The target is a Roadblock/LAMTOR2 domain-containing protein from Acidithiobacillaceae, possibly a single domain of it: MSPERFHELTTQLHTASAQVEGTALISTDGAILYQEGETVADAGLIGIAGAAVMRLAEHIGSGLAECPAQEITIRCEKHAALFMPMGPGTLLMVVLPADADTRILAQPIMAFVEPQGAC

The starting design is a 63-residue minibinder: SKGRLYMNPKDVRKLVDEHASPEVKKKAYKKLDKAEKYIKEGKDLNAIALLAIIIAEVAEDNQ

Backbone model:
């Protein structure tokens, strides 16, 4: 994904939900490739978490049905983060307030997902 | 087919309690305690990162 395409995605997410606070594209090796907005309290920790979430998506989605998880939301007291696979070795993280509905973001994000093998 | 997972800190603690091996439990409880401290400090993103790591460790342990 190019920086221009990442900015386009981020813009569409803000249009879909006024509650979006930040976005980050993370590689499976834990690097933050792009970020916009309020996404980082600790960049090293967020990168490690992104790699972990990618592994989790592969395991939970395939545990019973052989499909990787398409969407993971972790919700705390004041913030939530939505994680979605974006293509080979990449993951999108979206930060929102804790009471936000992350489901409304799935369709806009899917327009930017790179094609994957059969699920 | 939807593959959606929604977790809060209580859900993650329950996952650890019910599904983690003794070795993974020991590591996970330490991270859970740290995540709770981050939440009290208003550092939710740090807590979310730790919770994600815990979930992945438990999932890998149950392969």
């Amino acid at each position: 994904m190019s920086p221009e395409r990442f900015h386009e995605l981020t813009t569409q997410l803000h249009t879909a939900s006024a509650q979006v606070e930040g976005t980050a594209l993370i590689s499976t090796d834990g690097a933050i490739l792009y970020q916009e907005g309020e996404t980082v309290a600790d960049a090293g920790l967020i990168g490690i978490a992104g790699a972990a979430v990618m592994r989790l998506a592969e395991h939970i989605g395939s545990g019973l049905a052989e499909c990787p998880a398409q969407e993971i939301t972790i919700r705390c007291e004041k913030h939530a983060a939505l994680f979605m696979p974006m293509g080979p070795g990449t993951l999108l993280m979206v930060v929102l307030p804790a009471d936000a509905d992350t489901r409304i973001l799935a369709q806009p994000i899917m327009a930017f997902v790179e094609p994957q093998g059969a699920c | 087919s939807k593959g959606r997972l929604y977790m809060n800190p209580k859900d993650v603690r329950k996952l650890v309690d019910e599904h983690a091996s003794p070795e993974v439990k020991k590591k996970a409880y330490k991270k859970l305690d740290k995540a709770e401290k981050y939440i009290k400090e208003g550092k939710d993103l740090n807590a979310i990162a730790l919770l994600a790591i815990i979930i992945a460790e438990v999932a890998e342990d149950n392969q």

The site combines a target strand running through Glu71, Thr73 and Arg75 with a helical face running from Leu45 to His59. The binder's strand pairs with the former, and its third helix lies against the latter. All structures and binding outcomes here are predictions, with no affinity measurements behind them.

Each step mutates the baseline, the best design so far. Residues belong to the binder unless marked as the target's.

## Step 1: Positions 7 and 48

Problem: What follows from leucine in place of both Met7, on the strand, and Ile48, on the third helix?

Solution: The pair is predicted to weaken binding greatly. Leu7 keeps the backbone hydrogen bonds, but Leu48 trades target Ala81 and Phe83 for Arg75 and His79, and Tyr6 loses its hydrogen bond to target Glu71. Leucine's different branching may fit this hydrophobic patch less well.

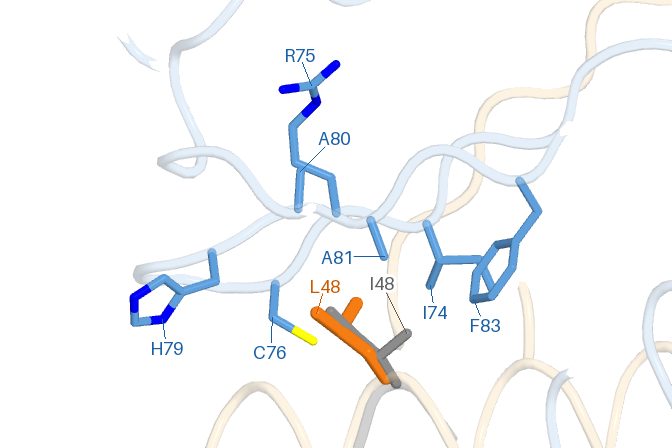
Leucine in place of Ile48 near target Ile74, Ala81 and Phe83, with the old side chain gray, the new one orange and target residues blue. In every panel, a dashed line is a polar contact in that particular model; the discussion ignores those that don't recur across predictions.

## Step 2: Positions 7, 46 and 59

Problem: How does the baseline respond to threonine in place of Met7 and leucine in place of both Asn46 and Ala59?

Solution: These mutations are predicted to impair binding severely, and the contacts do not explain why. Thr7 keeps the strand pairing and adds target Ile74, Leu46 still meets target Leu45, and Leu59 packs against target Leu56.

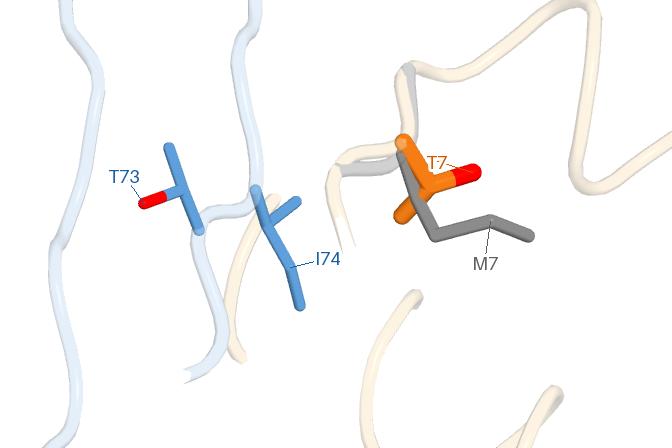
Threonine in place of Met7, beside target Thr73 and Ile74.

## Step 3: Positions 4, 48 and 56

Problem: What happens with glutamate in place of Arg4, tyrosine in place of Ile48 and isoleucine in place of Ala56?

Solution: The combination is predicted to be highly deleterious, and no reliable binding pose emerges. Arg4 formed a salt bridge with target Glu71, which glutamate would repel. Tyrosine may also crowd the space Ile48 filled.

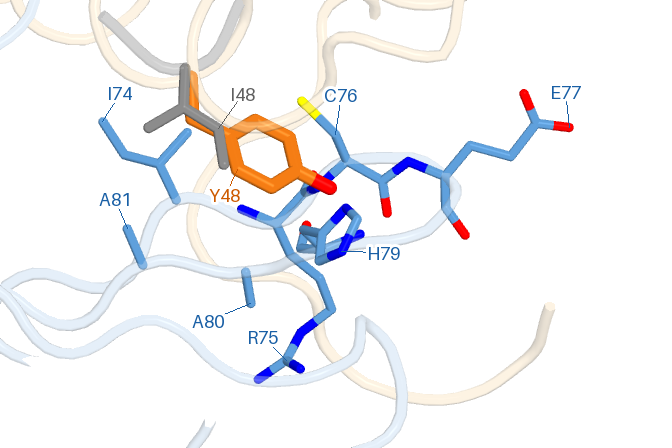
Tyrosine in place of Ile48, overlaid on the earlier design's pose, near target Ile74, Cys76 and Ala81.

## Step 4: Positions 4, 39 and 48

Problem: What comes of aspartate in place of Arg4, valine in place of Ile39 on the second helix, and tryptophan in place of Ile48?

Solution: Together they are predicted to diminish binding sharply. The binder shifts: Asp4 pairs with target Arg75, while Gly3 and Leu5 lose their backbone bonds to target Glu71. Val39 lets go of target Cys76 and Glu77. Trp48 reaches target Ala49 and Val53, suggesting that its large ring needs a different pose.

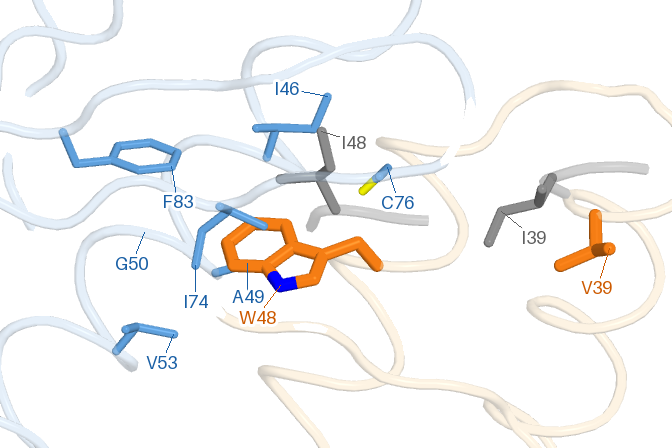
Tryptophan in place of Ile48 and valine in place of Ile39, with target Ala49, Val53, Cys76 and Phe83.

## Step 5: Positions 6 and 47

Problem: What is the effect of phenylalanine in place of Tyr6 and leucine in place of Ala47?

Solution: This step is predicted to weaken binding substantially. Phe6 still packs against target Thr73 and Arg103 but lacks the hydroxyl that bonded to target Glu71. Leu47 gains target Cys76 as Ile39 loses it, so the larger side chain may simply displace its neighbour.

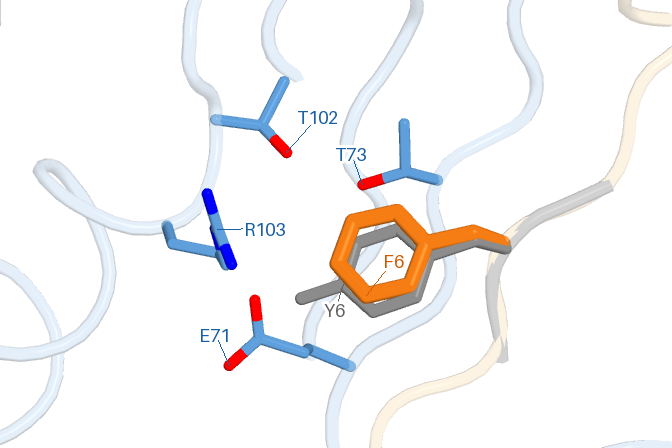
Phenylalanine in place of Tyr6, near target Glu71, Thr73 and Arg103.

## Step 6: Positions 55 and 56

Problem: How does the third helix fare with histidine in place of Ile55 and valine in place of Ala56?

Solution: The two are predicted to impair binding. Val56 extends from target Ala52 to Arg55 and Leu56, but His55 loses target Ile74, and Tyr6 loses its bond to target Glu71. A polar ring may suit this nonpolar spot less well than isoleucine.

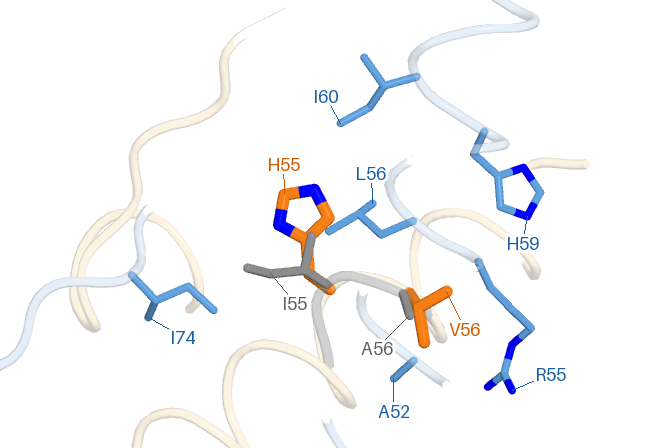
Valine in place of Ala56 and histidine in place of Ile55, near target Ala52, Arg55, Leu56 and Ile74.

## Step 7: Positions 3 and 44

Problem: What results from histidine in place of Gly3 and methionine in place of Asp44?

Solution: The change is predicted to be strongly deleterious. His3 keeps the backbone pairing and adds target Ala65 and Ala69. Met44, however, cannot reproduce the hydrogen bonds from Asp44 to the backbone of target Glu77, Lys78 and His79. Losing that polar anchor is the likelier cause.

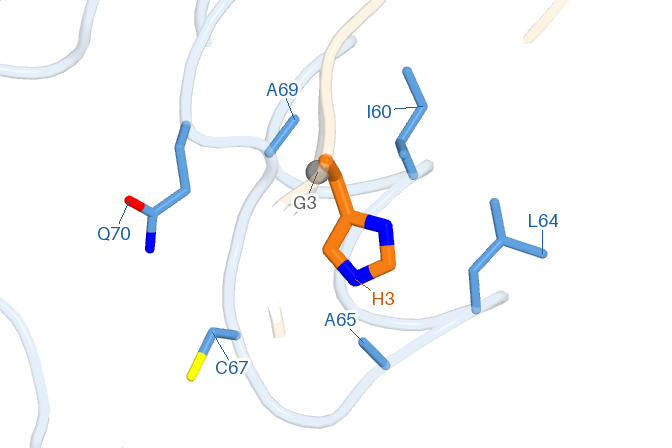
Histidine in place of Gly3, beside target Ala65, Ala69 and Gln70.

## Step 8: Positions 56 and 59

Problem: What happens with aspartate in place of Ala56 and valine in place of Ala59?

Solution: The pair is predicted to strengthen binding and becomes the baseline. Ala56 met only target Ala52, whereas Asp56 also packs against target Arg55 and Leu56 and forms a salt bridge with the arginine. Val59 packs against target Leu56, which alanine only grazed. Elsewhere, Asn46 bonds to the backbone of target Asp42, and Leu50 meets target Leu45. Charge pairing and fuller packing may both contribute.

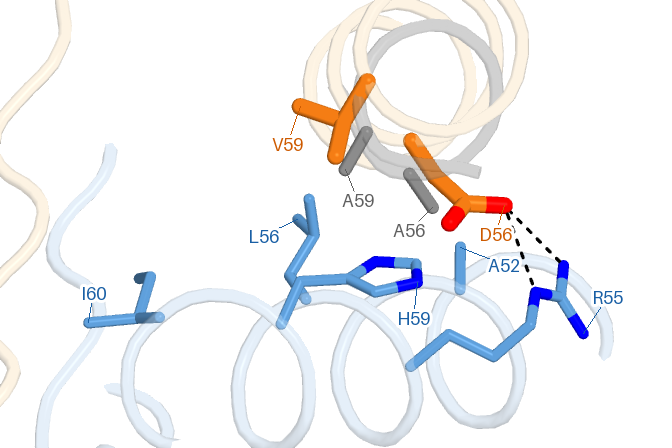
Aspartate in place of Ala56 and valine in place of Ala59, beside target Arg55, Leu56 and His59.

## Step 9: Positions 5 and 48

Problem: How does this baseline respond to valine in place of Leu5 and leucine in place of Ile48?

Solution: These mutations are predicted to diminish binding greatly. Val5 preserves the strand pairing and adds target Ile60, but Leu48 again loses target Ala81 and Phe83. The bond from Asn46 to target Asp42 also goes. The echo of step 1 casts suspicion on Leu48, though it never appears alone.

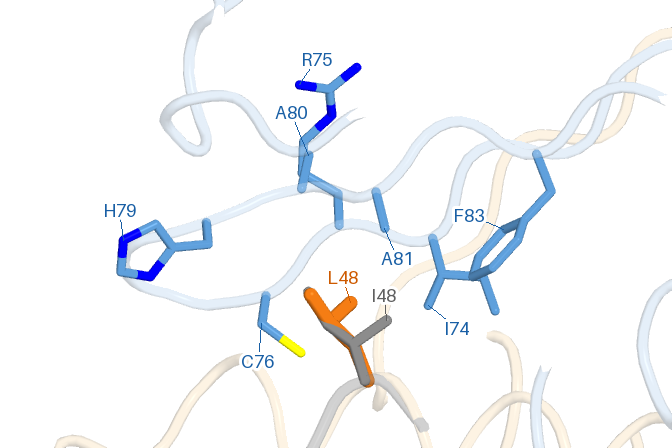
Leucine in place of Ile48, among target Ile74, His79, Ala81 and Phe83.

## Step 10: Positions 45, 51 and 56

Problem: What follows from histidine in place of Leu45, isoleucine in place of Leu51 and glycine in place of Asp56?

Solution: The trio is predicted to impair binding heavily. Ile51 retains target Ile74, and His45 adds target Val40 and His79, though it sets a polar ring against target Val95. Gly56 gives up the salt bridge and nearly all packing, and glycine may also loosen the helix.

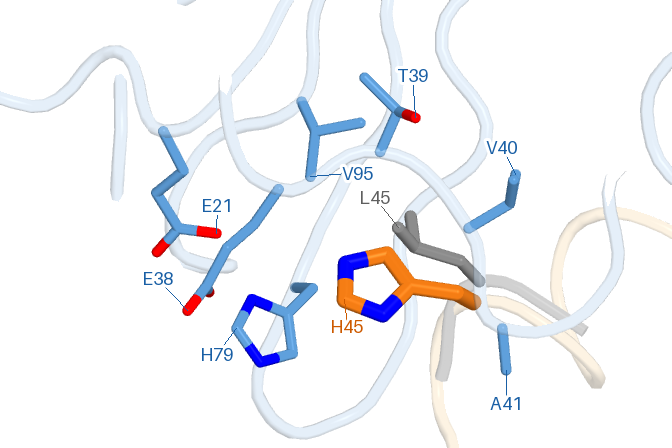
Histidine in place of Leu45, near target Thr39, Val40, His79 and Val95.

## Step 11: Positions 47 and 53

Problem: What is the effect of isoleucine in place of Ala47 and leucine in place of Ile53?

Solution: This step is predicted to weaken binding drastically, leaving no trustworthy pose. Ala47 only brushed target Cys76, while Ile53 packed against target Ile48 and Ala49. Crowding at position 47 would fit step 5, but there are no new contacts to confirm it.

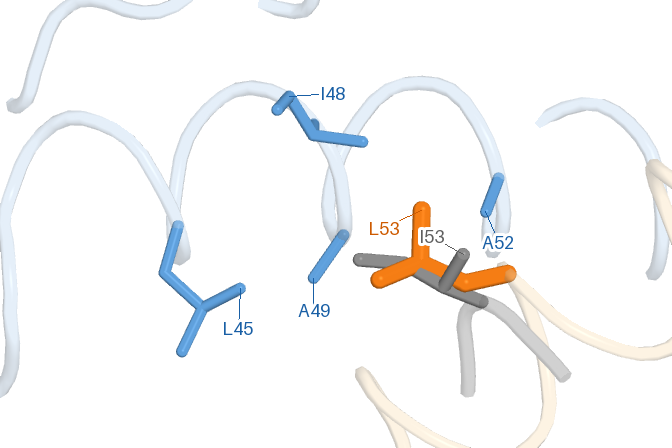
Leucine in place of Ile53, overlaid on the earlier design's pose, near target Leu45, Ile48, Ala49 and Ala52.

## Step 12: Positions 48 and 56

Problem: What comes of methionine in place of Ile48 and lysine in place of Asp56?

Solution: The pair is predicted to be severely deleterious, and the pose is uncertain. Lysine would bring a positive charge to target Arg55, the aspartate's partner. Flexible methionine may also fit less snugly than isoleucine against target Ile74 and Phe83.

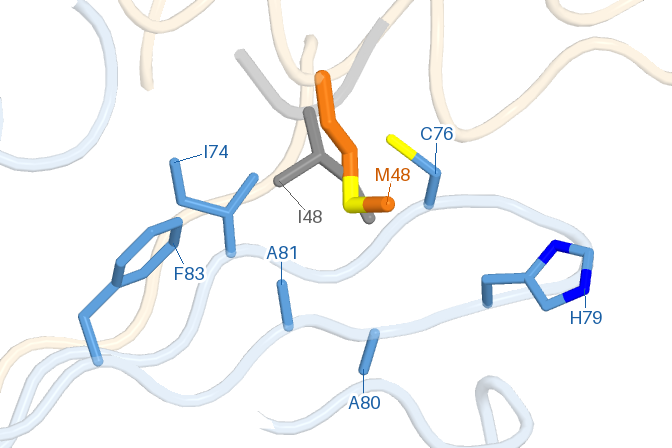
Methionine in place of Ile48, with target Ile74, Cys76 and Phe83.

## Step 13: Positions 46, 56 and 60

Problem: How does the baseline fare with aspartate in place of both Asn46 and Glu60, and alanine in place of Asp56?

Solution: The combination is predicted to diminish binding. Asp46 loses the backbone bond to target Asp42, and Ala56 retains only target Ala52. Asp60 takes over the salt bridge to target Arg55, which Glu60 by now scarcely reached, but apparently this does not repay the losses.

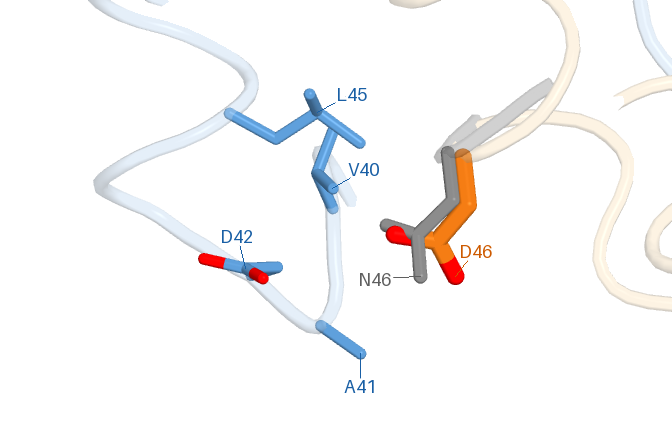
Aspartate in place of Asn46, near target Asp42 and Leu45.

## Step 14: Positions 5 and 49

Problem: What happens with aspartate in place of Leu5 and leucine in place of Ala49?

Solution: These mutations are predicted to impair binding profoundly. The pose shifts, Asp5 loses target Ile72, and the backbone pairing at positions 3 and 5 comes apart. Leu49 extends from target Leu45 to Ala49 and Phe83. A charge at a nonpolar strand position, extra bulk on the helix, or both could unseat the binder.

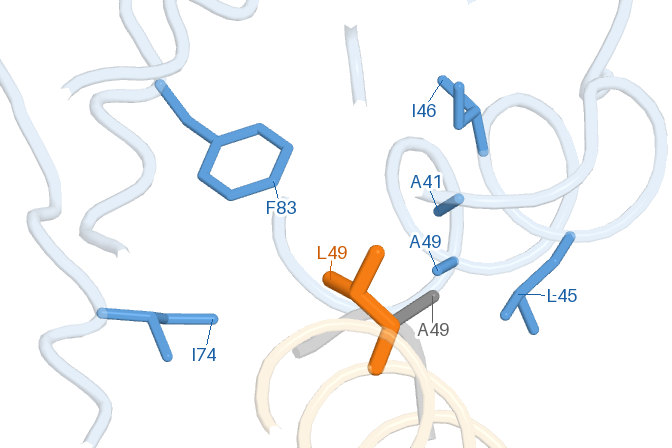
Leucine in place of Ala49, with target Leu45, Ala49 and Phe83.

## Step 15: Positions 39, 45 and 48

Problem: What results from valine in place of Ile39, phenylalanine in place of Leu45 and threonine in place of Ile48?

Solution: The trio is predicted to weaken binding greatly, with no dependable pose. Valine may fall short of target Cys76, as in step 4, and phenylalanine may crowd target Val95. Threonine keeps isoleucine's branching but offers a smaller, more polar surface to the hydrophobic patch.

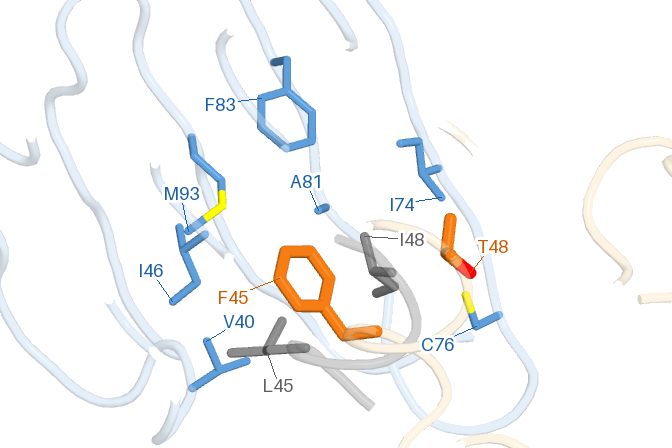
Threonine in place of Ile48 and phenylalanine in place of Leu45, near target Ile74, Phe83 and Met93.

## Step 16: Positions 6, 45 and 60

Problem: What follows from glutamate in place of Tyr6, isoleucine in place of Leu45 and glutamine in place of Glu60?

Solution: This set is predicted to boost binding and is carried forward as the baseline. Glu6 keeps target Thr73 and adds a salt bridge to target Arg75. Ile45 retains target Val95 while trading Thr39 for the nonpolar Ala41 and Met93. Gln60, like the glutamate, hardly reaches target Arg55, so the other two mutations are the likelier contributors.

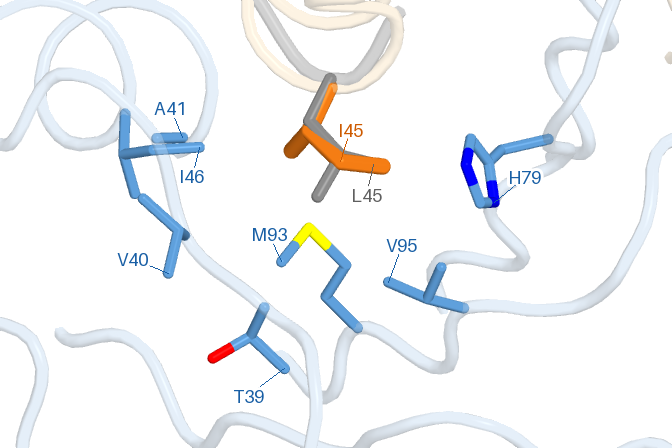
Isoleucine in place of Leu45, among target Thr39, Ala41, Met93 and Val95.

## Step 17: Positions 6, 45 and 56

Problem: What is the effect of tyrosine in place of Glu6, leucine in place of Ile45 and alanine in place of Asp56?

Solution: These reversions are predicted to be deleterious. Tyr6 bonds to target Glu71 again, but the salt bridges to target Arg75 and Arg55 vanish, and Leu45 leaves target Ala41 and Met93. The restored hydrogen bond seems too little compensation.

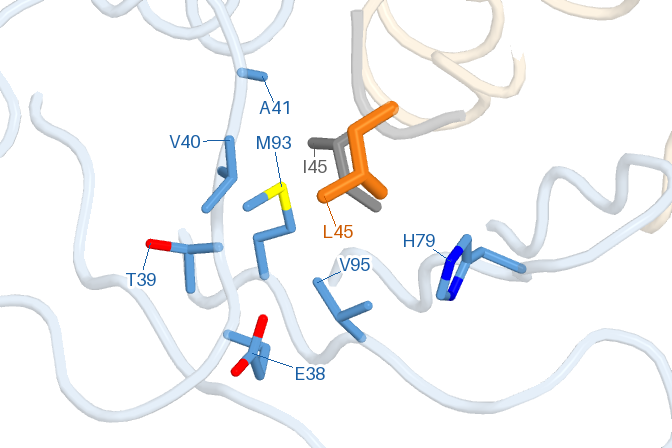
Leucine in place of Ile45, near target Thr39, Val40, Met93 and Val95.

## Step 18: Positions 6 and 56

Problem: How does the baseline respond to tyrosine in place of Glu6 and leucine in place of Asp56?

Solution: The pair is predicted to diminish binding sharply. Tyr6 regains target Glu71 and Arg103, and Leu56 packs against the same residues as the aspartate. Both salt bridges are lost, however, and Ile53 leaves target Ala49. Packing alone appears unable to replace the charge pairing.

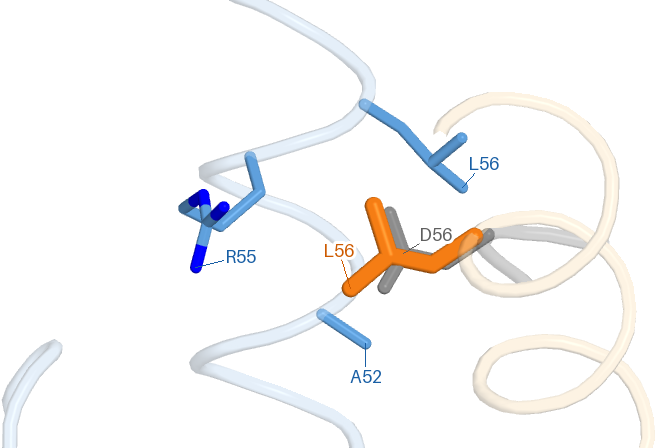
Leucine in place of Asp56, beside target Ala52, Arg55 and Leu56.

## What the target wants

The best design overall comes from step 16: SKGRLEMNPKDVRKLVDEHASPEVKKKAYKKLDKAEKYIKEGKDINAIALLAIIIDEVVQDNQ

With Glu6, Ile45, Asp56, Val59 and Gln60, it has a confidently modelled interface and is predicted to bind far more strongly than the starting design.

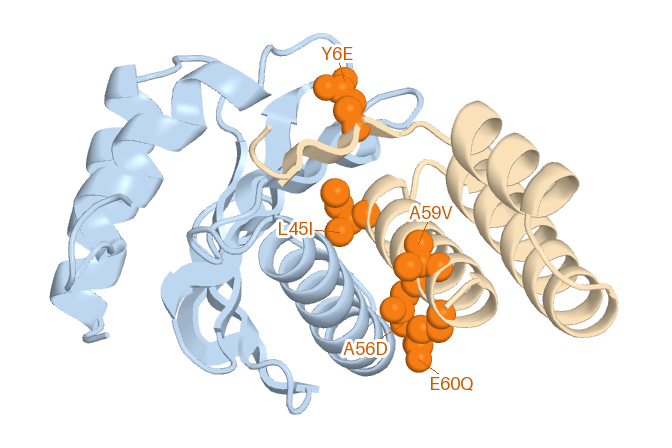
The final complex, with the target pale blue, the binder pale orange and side chains that differ from the start as orange spheres.

Every step combines mutations, so preferences at single positions remain inferences. The predictions favor a binder strand paired with the target's through Gly3, Leu5 and Met7, with a nonpolar side chain at position 5. They also favor complementary charges: Arg4 for target Glu71, Glu6 for target Arg75 and Asp56 for target Arg55. Asp44 and Asn46 supply short polar side chains that bond to the target's backbone.

For packing, the predictions favor aliphatic side chains of the right shape: Ile48 against target Ile74, Ala81 and Phe83, Ile45 against target Met93 and Val95, Ile39 against target Cys76, and Ile55 and Val59 against target Leu56. They argue against replacing Ile48, enlarging Ala47 or Ala49, shortening Ile39, removing the acid from position 44 or 56, and adding contacts at the expense of the strand pairing.